How does a binder grip a surface that mixes acidic and basic side chains with hydrophobic patches and the edge of a strand? That is the problem posed by this site on a NUDIX domain-containing protein from Clostridia. The binder is a nanobody, and every structure and outcome here comes from prediction rather than experiment.

Target: MVQVAFYDRAEDSVYKFAVIGAKKDGRWLLCRHGKRNTWECPGGHREAGERIEDTAKRELFEETGAETYVLHPVCAYSCMRNGGEASFGMLYFAQIESLGILPDYEIAEVKCFDELPKEREFWTYPDIQPYLIEKLDSFIEKGLAKE

Starting nanobody: DVQLVESGGGLVQAGGSLRLSCAASGFTSSSSLMYWGRQAPGKGREWVSGIWVGSGRTAYASSVKGRFTISRDNAKNTLYLQMNNLKPEDTALYYCVKYVDDYLSNGPSVFTVRYWGQGTQVTVSS

Modelled complex:
């Protein structure tokens, strides 16, 4: 299975992807890709020439249409399949103030949730992103971002 | 003070071409994204094409892909949209948008704000 571990941070060059837990009006903002019936946090892989923060901003725009927001770096994390190499990601929290038009990309729907379902069938990444949400809840509780 | 000024719109026959410009002034630092949007009469706003300042990556709405080309002149701080093979459906007010980041002094968080131009009208006759 996939194991998730958390770290304070890593060198920018190590990050392969960024994931953003986004909230608007106190509710979680999640994405559904066009051919799926599961939900996920905005995010994706770093592209050539990007710093990981650039990846986060790009993915947040492409997958939600966010226009005005505060972006908080939260922590590094790693994902490792059984016996495989760990891949590193950067976890962000975004407090969204306004959304624009969703670009014509892979995302079919963006939706706000008051509470996130616990069922594995809800999540595109059931072994990863629920643990990221738990980390984000702790980050928010400490008052590092306004509710 | 920050300002975005679009130009290059006009009346053109179907199949024709136009080149739009968006001159940016008063911006001092980092931008993550600039893009062109459009709004046809009586319709909502539509995203047309964007360019990511850091990577230079470009993206296009499916309705314009292959006909429009976005580019940026860093020296002139100007965004361009080359529009070829124009169709009556391309008739709209075209505006540019610039995202600006302001890094918070007490930490690594960044506040991102978008700025709008007033737009330039493109009218494509059949």
């Amino acid at each position: 299975m996939v194991q998730v571990a958390f770290y304070d941070r890593a060198e920018d060059s190590v990050y392969k992807f960024a994931v953003i837990g986004a909230k608007k009006d106190g509710r979680w903002l999640l994405c559904r890709h066009g051919k799926r019936n599961t939900w996920e946090c905005p995010g994706g892989h770093r592209e050539a020439g990007e710093r990981i923060e650039d990846t986060a901003k790009r993915e947040l725009f492409e997958e939600t249409g966010a226009e005005t927001y505060v972006l908080h770096p939260v922590c590094a994390y790693s994902c490792m399949r059984n016996g495989g190499e760990a891949s590193f990601g950067m976890l962000y929290f975004a407090q969204i103030e306004s959304l624009g038009i969703l670009p014509d990309y892979e995302i079919a729907e963006v939706k706000c949730f008051d509470e996130l379902p616990k069922e594995r069938e809800f999540w595109t990444y059931p072994d990863i992103q629920p643990y990221l949400i738990e980390k984000l809840d702790s980050f928010i509780e400490k008052g590092l971002a306004k509710e | 003070d920050v300002q975005l000024v679009e130009s290059g719109g006009g009346l053109v026959q179907a199949g024709g071409s136009l080149r739009l410009s968006c001159a940016a002034s008063g911006f001092t630092s980092s931008s993550s994204l600039m893009y062109w949007g459009r709004q046809a009469p009586g319709k909502g706003r539509e995203w047309v094409s964007g360019i990511w300042v850091g990577s230079g990556r470009t993206a296009y709405a499916s309705s314009v892909k292959g006909r429009f080309t976005i580019s940026r002149d860093n020296a002139k701080n100007t965004l361009y949209l080359q529009m070829n093979n124009l169709k009556p459906e391309d008739t709209a007010l075209y505006y540019c948008v610039k995202y600006v980041d302001d890094y918070l002094s007490n930490g690594p968080s960044v506040f991102t704000v978008r700025y709008w131009g007033q737009g330039t009208q493109v009218t494509v006759s059949s």

Numbering runs sequentially along each chain, not by an antibody scheme. Initially, the binder's CDR1 and CDR2 loops and part of its framework cover the target helix bearing Lys57 and Phe61, while CDR3 follows the target strand from Glu67 to Pro73. Each candidate makes swaps in the best design so far, is compared with it, and replaces it only by ranking better.

Problem: What does p.Leu33Gly/p.Gly54Pro do in CDR1 and CDR2?

Solution: Computed binding goes down sharply, and no reliable pose emerges. Leu33 had rested against target Phe61, and Gly54 only grazed target Gly49. Stripping a hydrophobic side chain from beside the aromatic ring may be the cause.

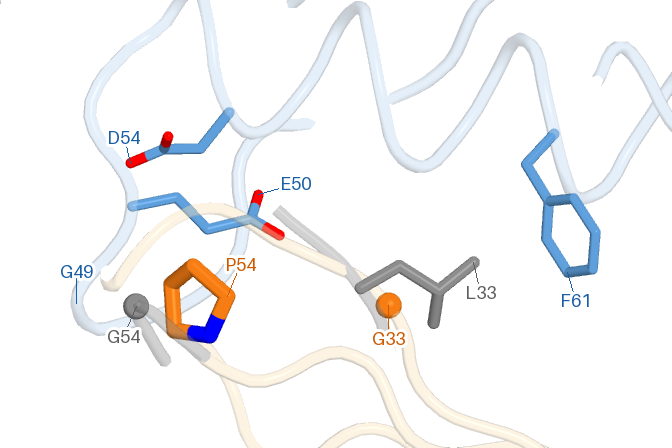
The p.Leu33Gly/p.Gly54Pro swaps near target Phe61 and Asp54, with old side chains gray, new ones orange and target residues blue. Dashes in these pictures mark polar contacts in a single prediction; the discussion ignores those that don't recur across predictions.

Problem: And p.Gly54Pro/p.Phe111Arg, pairing that proline with a CDR3 swap?

Solution: The candidate ranks better, and both swaps carry forward. Pro54 meets target Asp54. Arg111 gives up phenylalanine's contact with target Thr68, keeps Val70 and adds a salt bridge to Glu97. Arginine plausibly suits a hydrophobic spot bordered by an acid, though the two swaps share the credit.

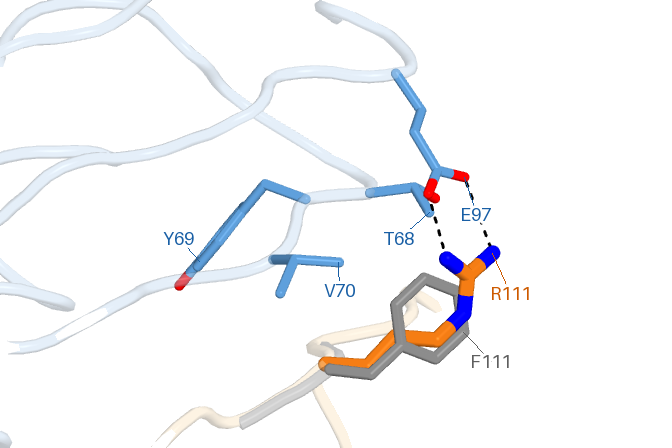
The p.Phe111Arg swap beside target Val70 and Glu97.

Problem: How does p.Pro108Ala/p.Arg111Phe fare in CDR3?

Solution: Predicted affinity is much lower. Ala108 touches target His72 instead of Pro73, and Phe111 moves to target Lys57 and Tyr69, abandoning the Glu97 salt bridge. Binder Val110 also leaves target Leu71, suggesting that the loop has slipped along the strand.

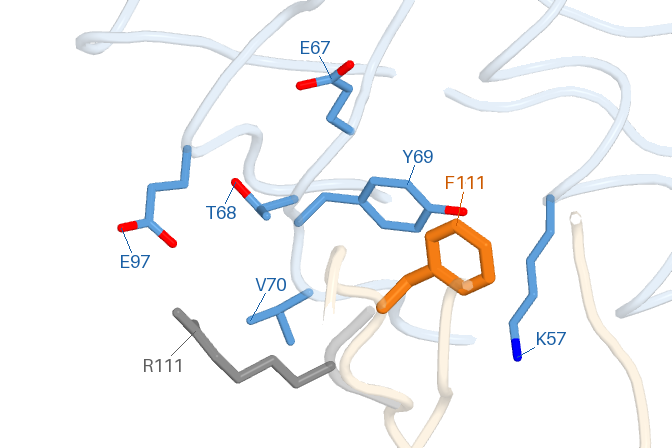
The p.Arg111Phe swap with target Lys57, Tyr69 and Glu97.

Problem: What follows from p.Ser55Asp/p.Arg57Ser in CDR2?

Solution: The predicted effect is strongly negative. Binder Arg57 had formed salt bridges with target Glu47 and Glu62, whereas serine holds no lasting contact. Asp55 only brushes target Gly49. Removing a positive charge and adding a negative one probably suits this acidic region poorly.

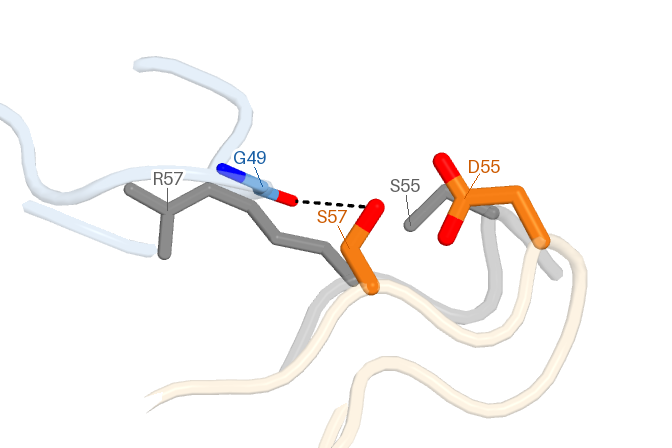
The p.Ser55Asp/p.Arg57Ser swaps near target Gly49, with the old binder laid onto the new pose.

Problem: Where does p.Ser32Pro/p.Ser109Thr/p.Arg114Pro, spanning CDR1 and CDR3, leave the design?

Solution: Computed binding goes up, and all three swaps stay. Pro32 reaches target Lys57, which serine had stopped touching. Thr109 preserves the hydrogen bond to target His72. Pro114 trades a salt bridge with target Glu67 for close contact with Glu67 and Thr68. The prolines may stiffen their loops, but no swap is tested alone.

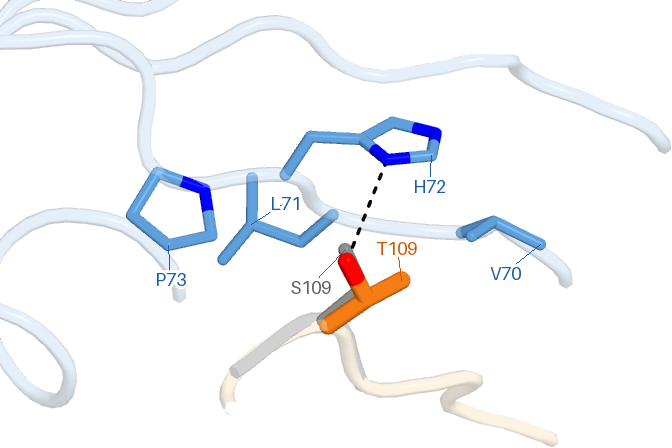
The p.Ser109Thr swap beside target His72.

Problem: In the same loops, what about p.Pro32Tyr/p.Asn106Asp/p.Pro108Ile?

Solution: Predicted affinity is about unchanged, so the swaps are dropped. Tyr32 retains target Lys57 and adds a hydrogen bond to Tyr69, Ile108 still covers target Pro73, and Asp106 has no stable partner. Binder Thr109 loses its hydrogen bond to target His72, so gains and losses may cancel.

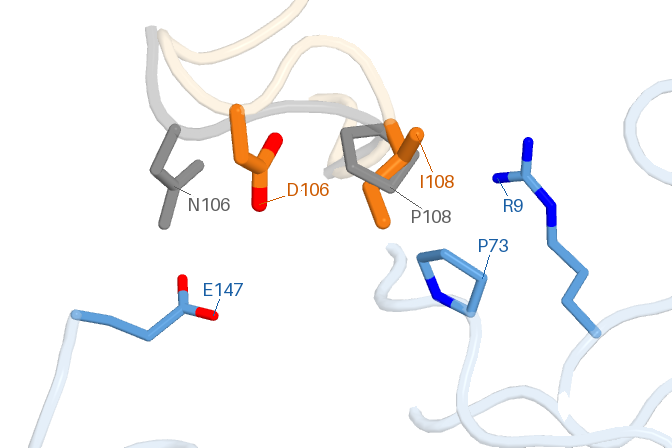
The p.Asn106Asp/p.Pro108Ile swaps near target Pro73 and Glu147.

Problem: Does p.Ser29Gly in CDR1 matter?

Solution: It is expected to enhance affinity and joins the best design so far. Neither residue touches the target consistently, so direct contacts offer no explanation. Elsewhere, binder Ser55 settles against target Gly49, and binder Asp101 no longer crowds the like-charged target Glu53. Glycine may let the loop adjust.

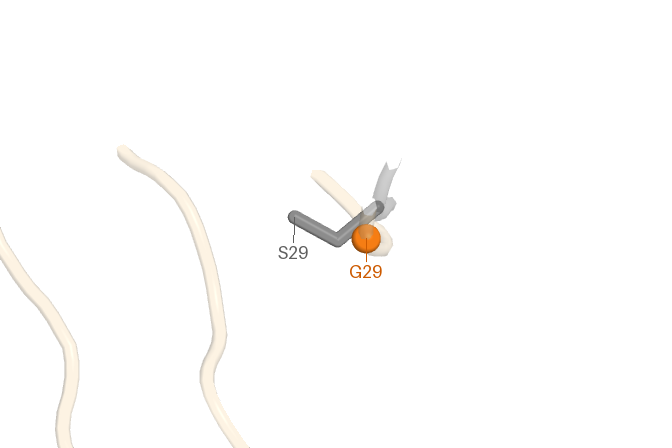
The p.Ser29Gly swap, with no target residue close enough to draw.

Problem: What happens with p.Pro108Ser in CDR3?

Solution: The candidate ranks worse. Serine hydrogen-bonds to target His72 but leaves Pro73, and binder Trp47 loses target Phe61. Since isoleucine kept the Pro73 contact in a candidate that held level, sufficient nonpolar bulk seems more useful here than a new hydrogen bond.

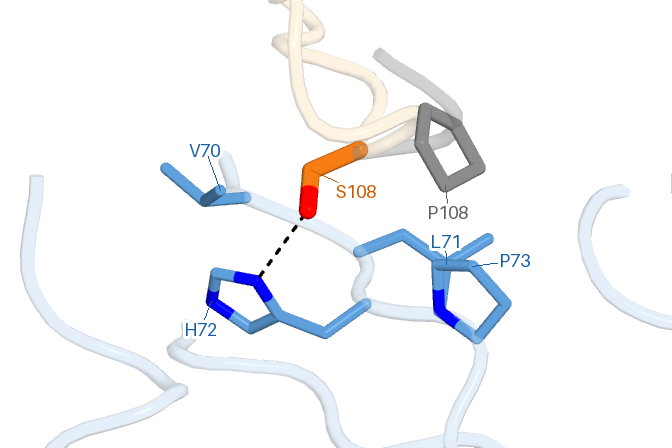
The p.Pro108Ser swap beside target His72 and Pro73.

Problem: What is the effect of p.Tyr99Thr at the base of CDR3?

Solution: Predicted affinity is lower. Tyrosine lay against target Phe61 and Glu67 while hydrogen-bonding to the Ala66 backbone. Threonine keeps none of this. It too has a hydroxyl, but is apparently too short to deliver it.

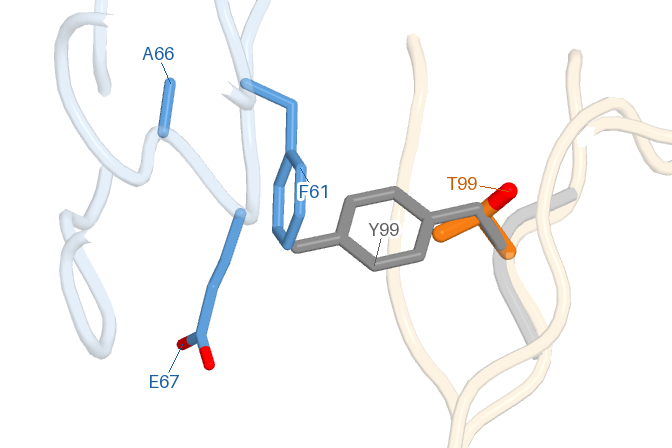
The p.Tyr99Thr swap facing target Phe61, Ala66 and Glu67.

Problem: How do the aromatic swaps p.Leu33Phe/p.Asp101Trp/p.Thr112Trp perform in CDR1 and CDR3?

Solution: They are expected to reduce affinity greatly. Phe33 still meets target Phe61, and Trp112 keeps the backbone bond to target Tyr69. However, both tryptophans press against target Lys57, whose salt bridge with Asp101 is gone. Surrounding that charge with bulk while removing its partner is probably costly.

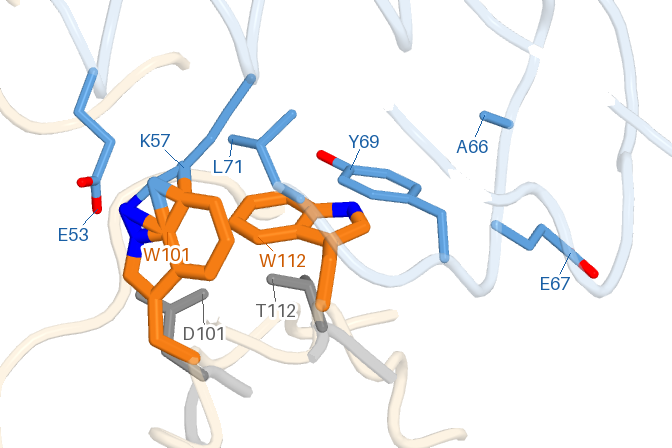
The p.Asp101Trp/p.Thr112Trp swaps around target Lys57, Tyr69 and Leu71.

Problem: What comes of p.Tyr99Asn/p.Pro114Asn at the two ends of CDR3?

Solution: This candidate ranks far worse. Asn99 only skims target Glu67, losing Phe61 and the Ala66 hydrogen bond, while Asn114 keeps Glu67 but not Thr68. As with threonine, a small polar residue seems unable to fill tyrosine's place.

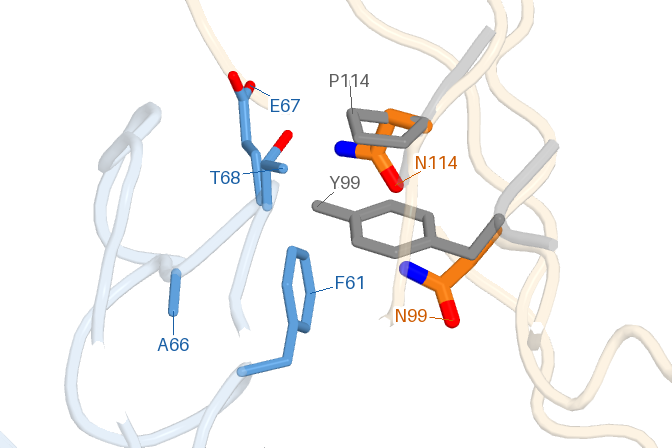
The p.Tyr99Asn/p.Pro114Asn swaps near target Phe61, Glu67 and Thr68.

Problem: How does p.Arg111Ser/p.Thr112Arg/p.Pro114Arg, which redistributes charge along CDR3, turn out?

Solution: Computed binding drops steeply. Arg114 forms a salt bridge with target Glu67, but binder Arg45 loses its own, and Ser111 reaches neither target Val70 nor Glu97. The backbone of residue 112 bonds to target Glu67 instead of Tyr69, which suggests strands pairing out of register.

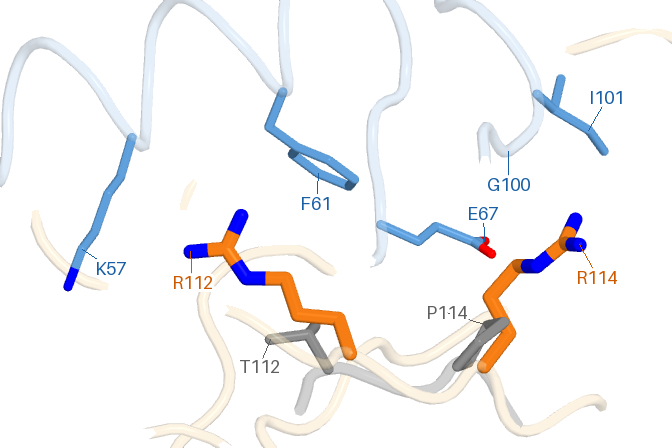
The p.Thr112Arg/p.Pro114Arg swaps near target Phe61 and Glu67, with the old binder laid onto the new pose.

Problem: What should we expect from p.Trp52Tyr/p.Val110Met in CDR2 and CDR3?

Solution: The predicted effect is large and negative. Tyr52 keeps tryptophan's contacts with target Lys57, Arg58 and Phe61 and hydrogen-bonds to the Asp54 backbone. Met110 holds target Leu71 and extends to Lys57. Yet the pose shifts and binder Trp47 leaves target Phe61, so the local gains may come at the expense of overall fit.

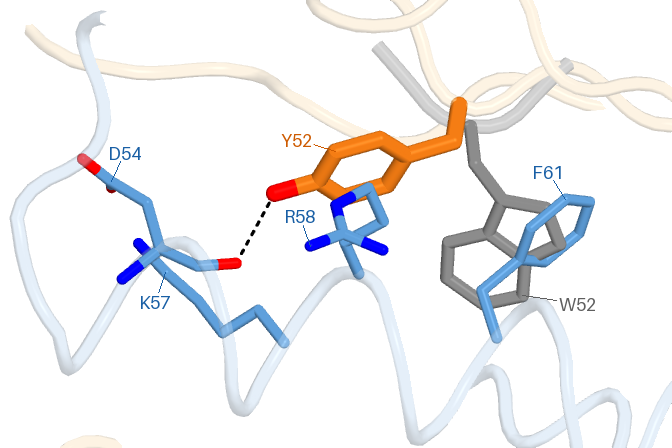
The p.Trp52Tyr swap among target Asp54, Lys57, Arg58 and Phe61, with the old binder laid onto the new pose.

Problem: Back in CDR3, what does p.Tyr99Trp/p.Pro114Lys bring?

Solution: Predicted affinity is far lower. Trp99 spreads over target Phe61, Ala66, Glu67 and Tyr69 but lacks the Ala66 hydrogen bond. Lys114 pairs with target Glu67, while binder Arg45 loses that salt bridge. A larger ring is evidently no guarantee, and the charge pair may merely change hands.

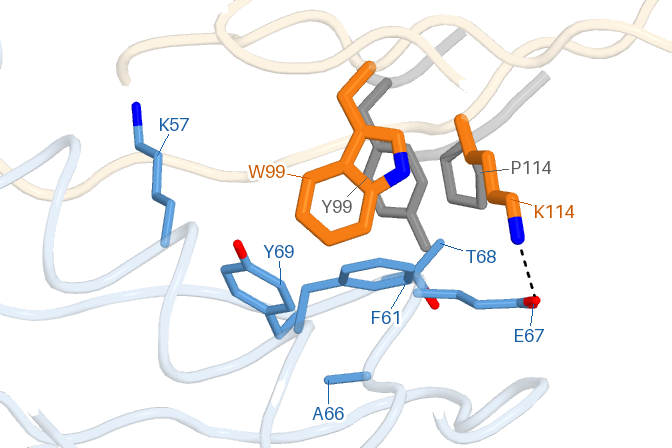
The p.Tyr99Trp/p.Pro114Lys swaps near target Phe61, Ala66 and Glu67.

Problem: What if p.Ser55Tyr/p.Tyr103Phe alters CDR2 and CDR3 together?

Solution: Computed binding goes down. Tyr55 adds contact with target Glu50 and a hydrogen bond to Asp54. Phe103, lacking a hydroxyl, loses the hydrogen bonds to target Glu53 and Lys57 and finds no steady hold. That loss plausibly outweighs the gain.

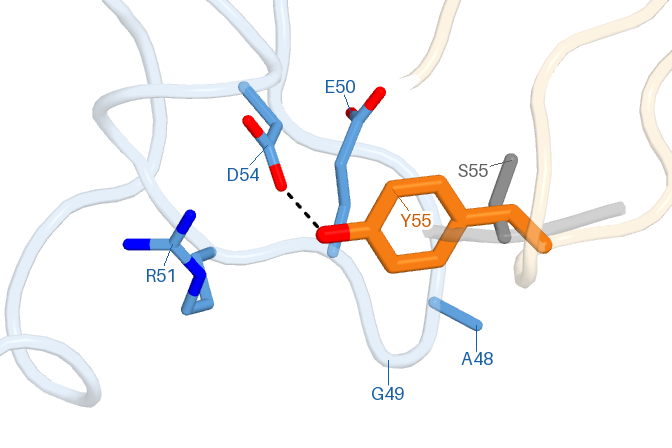
The p.Ser55Tyr swap beside target Gly49, Glu50 and Asp54.

Problem: How does CDR2 respond to p.Pro54Gly/p.Arg57Lys?

Solution: The candidate ranks about the same and is not adopted. Gly54 lets go of target Asp54, but the binder's new lysine maintains both salt bridges to target Glu47 and Glu62. Positive charge thus seems to be what counts at binder position 57, and Pro54 looks dispensable.

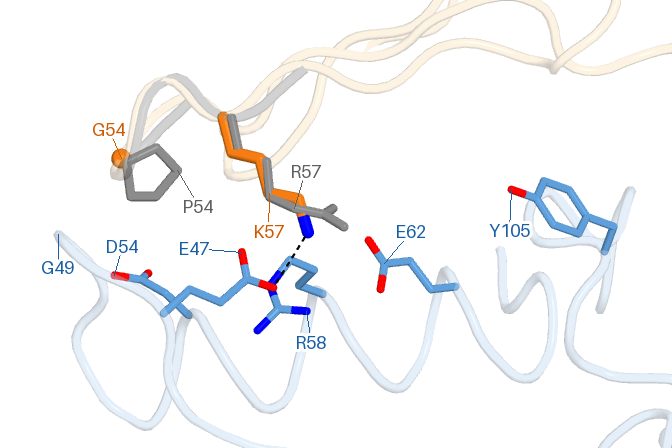
The p.Pro54Gly/p.Arg57Lys swaps near target Glu47, Asp54 and Glu62.

Problem: What does p.Val113Asn do in CDR3?

Solution: It is expected to reduce affinity sharply. Valine only grazed target Glu67 and Thr68, and asparagine grazes Thr68, so their own contacts explain little. Binder Arg45 loses target Glu67 and binder Trp47 loses target Ile101, hinting that valine, a good strand former, supports the loop's shape.

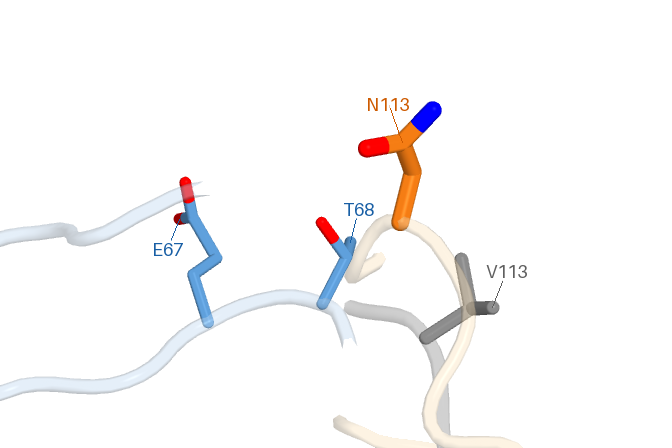
The p.Val113Asn swap near target Glu67 and Thr68.

The best design overall carries p.Ser29Gly/p.Ser32Pro/p.Gly54Pro/p.Ser109Thr/p.Phe111Arg/p.Arg114Pro. It ranks far better than the start, with a confidently predicted interface.

Final nanobody: DVQLVESGGGLVQAGGSLRLSCAASGFTGSSPLMYWGRQAPGKGREWVSGIWVPSGRTAYASSVKGRFTISRDNAKNTLYLQMNNLKPEDTALYYCVKYVDDYLSNGPTVRTVPYWGQGTQVTVSS

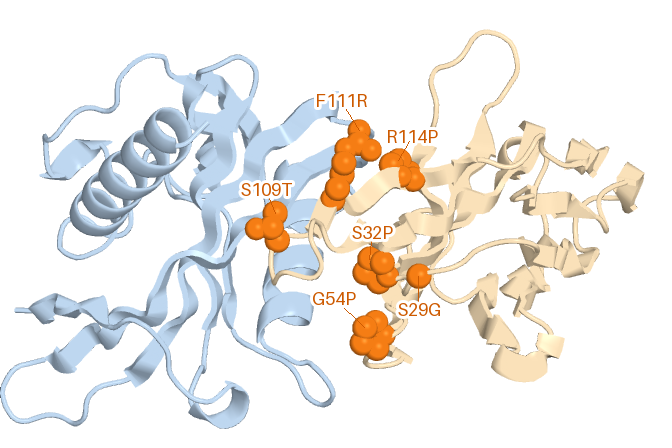
The final complex, with the target pale blue, the binder pale orange and side chains that differ from the start as orange spheres.

The predictions favor a hydrophobic cluster around target Phe61, built from binder Leu33, Tyr35, Trp47, Trp52 and Tyr99, whose hydroxyl can also reach the target Ala66 backbone. They favor CDR3 pairing with the target strand, with binder Val110 and Thr112 bonded backbone to backbone with target Leu71 and Tyr69. Proline or isoleucine at binder position 108 covers target Pro73, while binder Gly29, Val113 and Pro114 may help shape the loops.

Around that core, the models prefer matched charges: arginine or lysine at binder position 57 for target Glu47 and Glu62, binder Arg111 for target Glu97, binder Arg45 for target Glu67, and binder Asp101 and Tyr103 for target Lys57 and Glu53. They disfavor shrinking the side chains around target Phe61, crowding target Lys57 with bulky rings, and gaining a local contact at the cost of the strand pairing or the overall pose.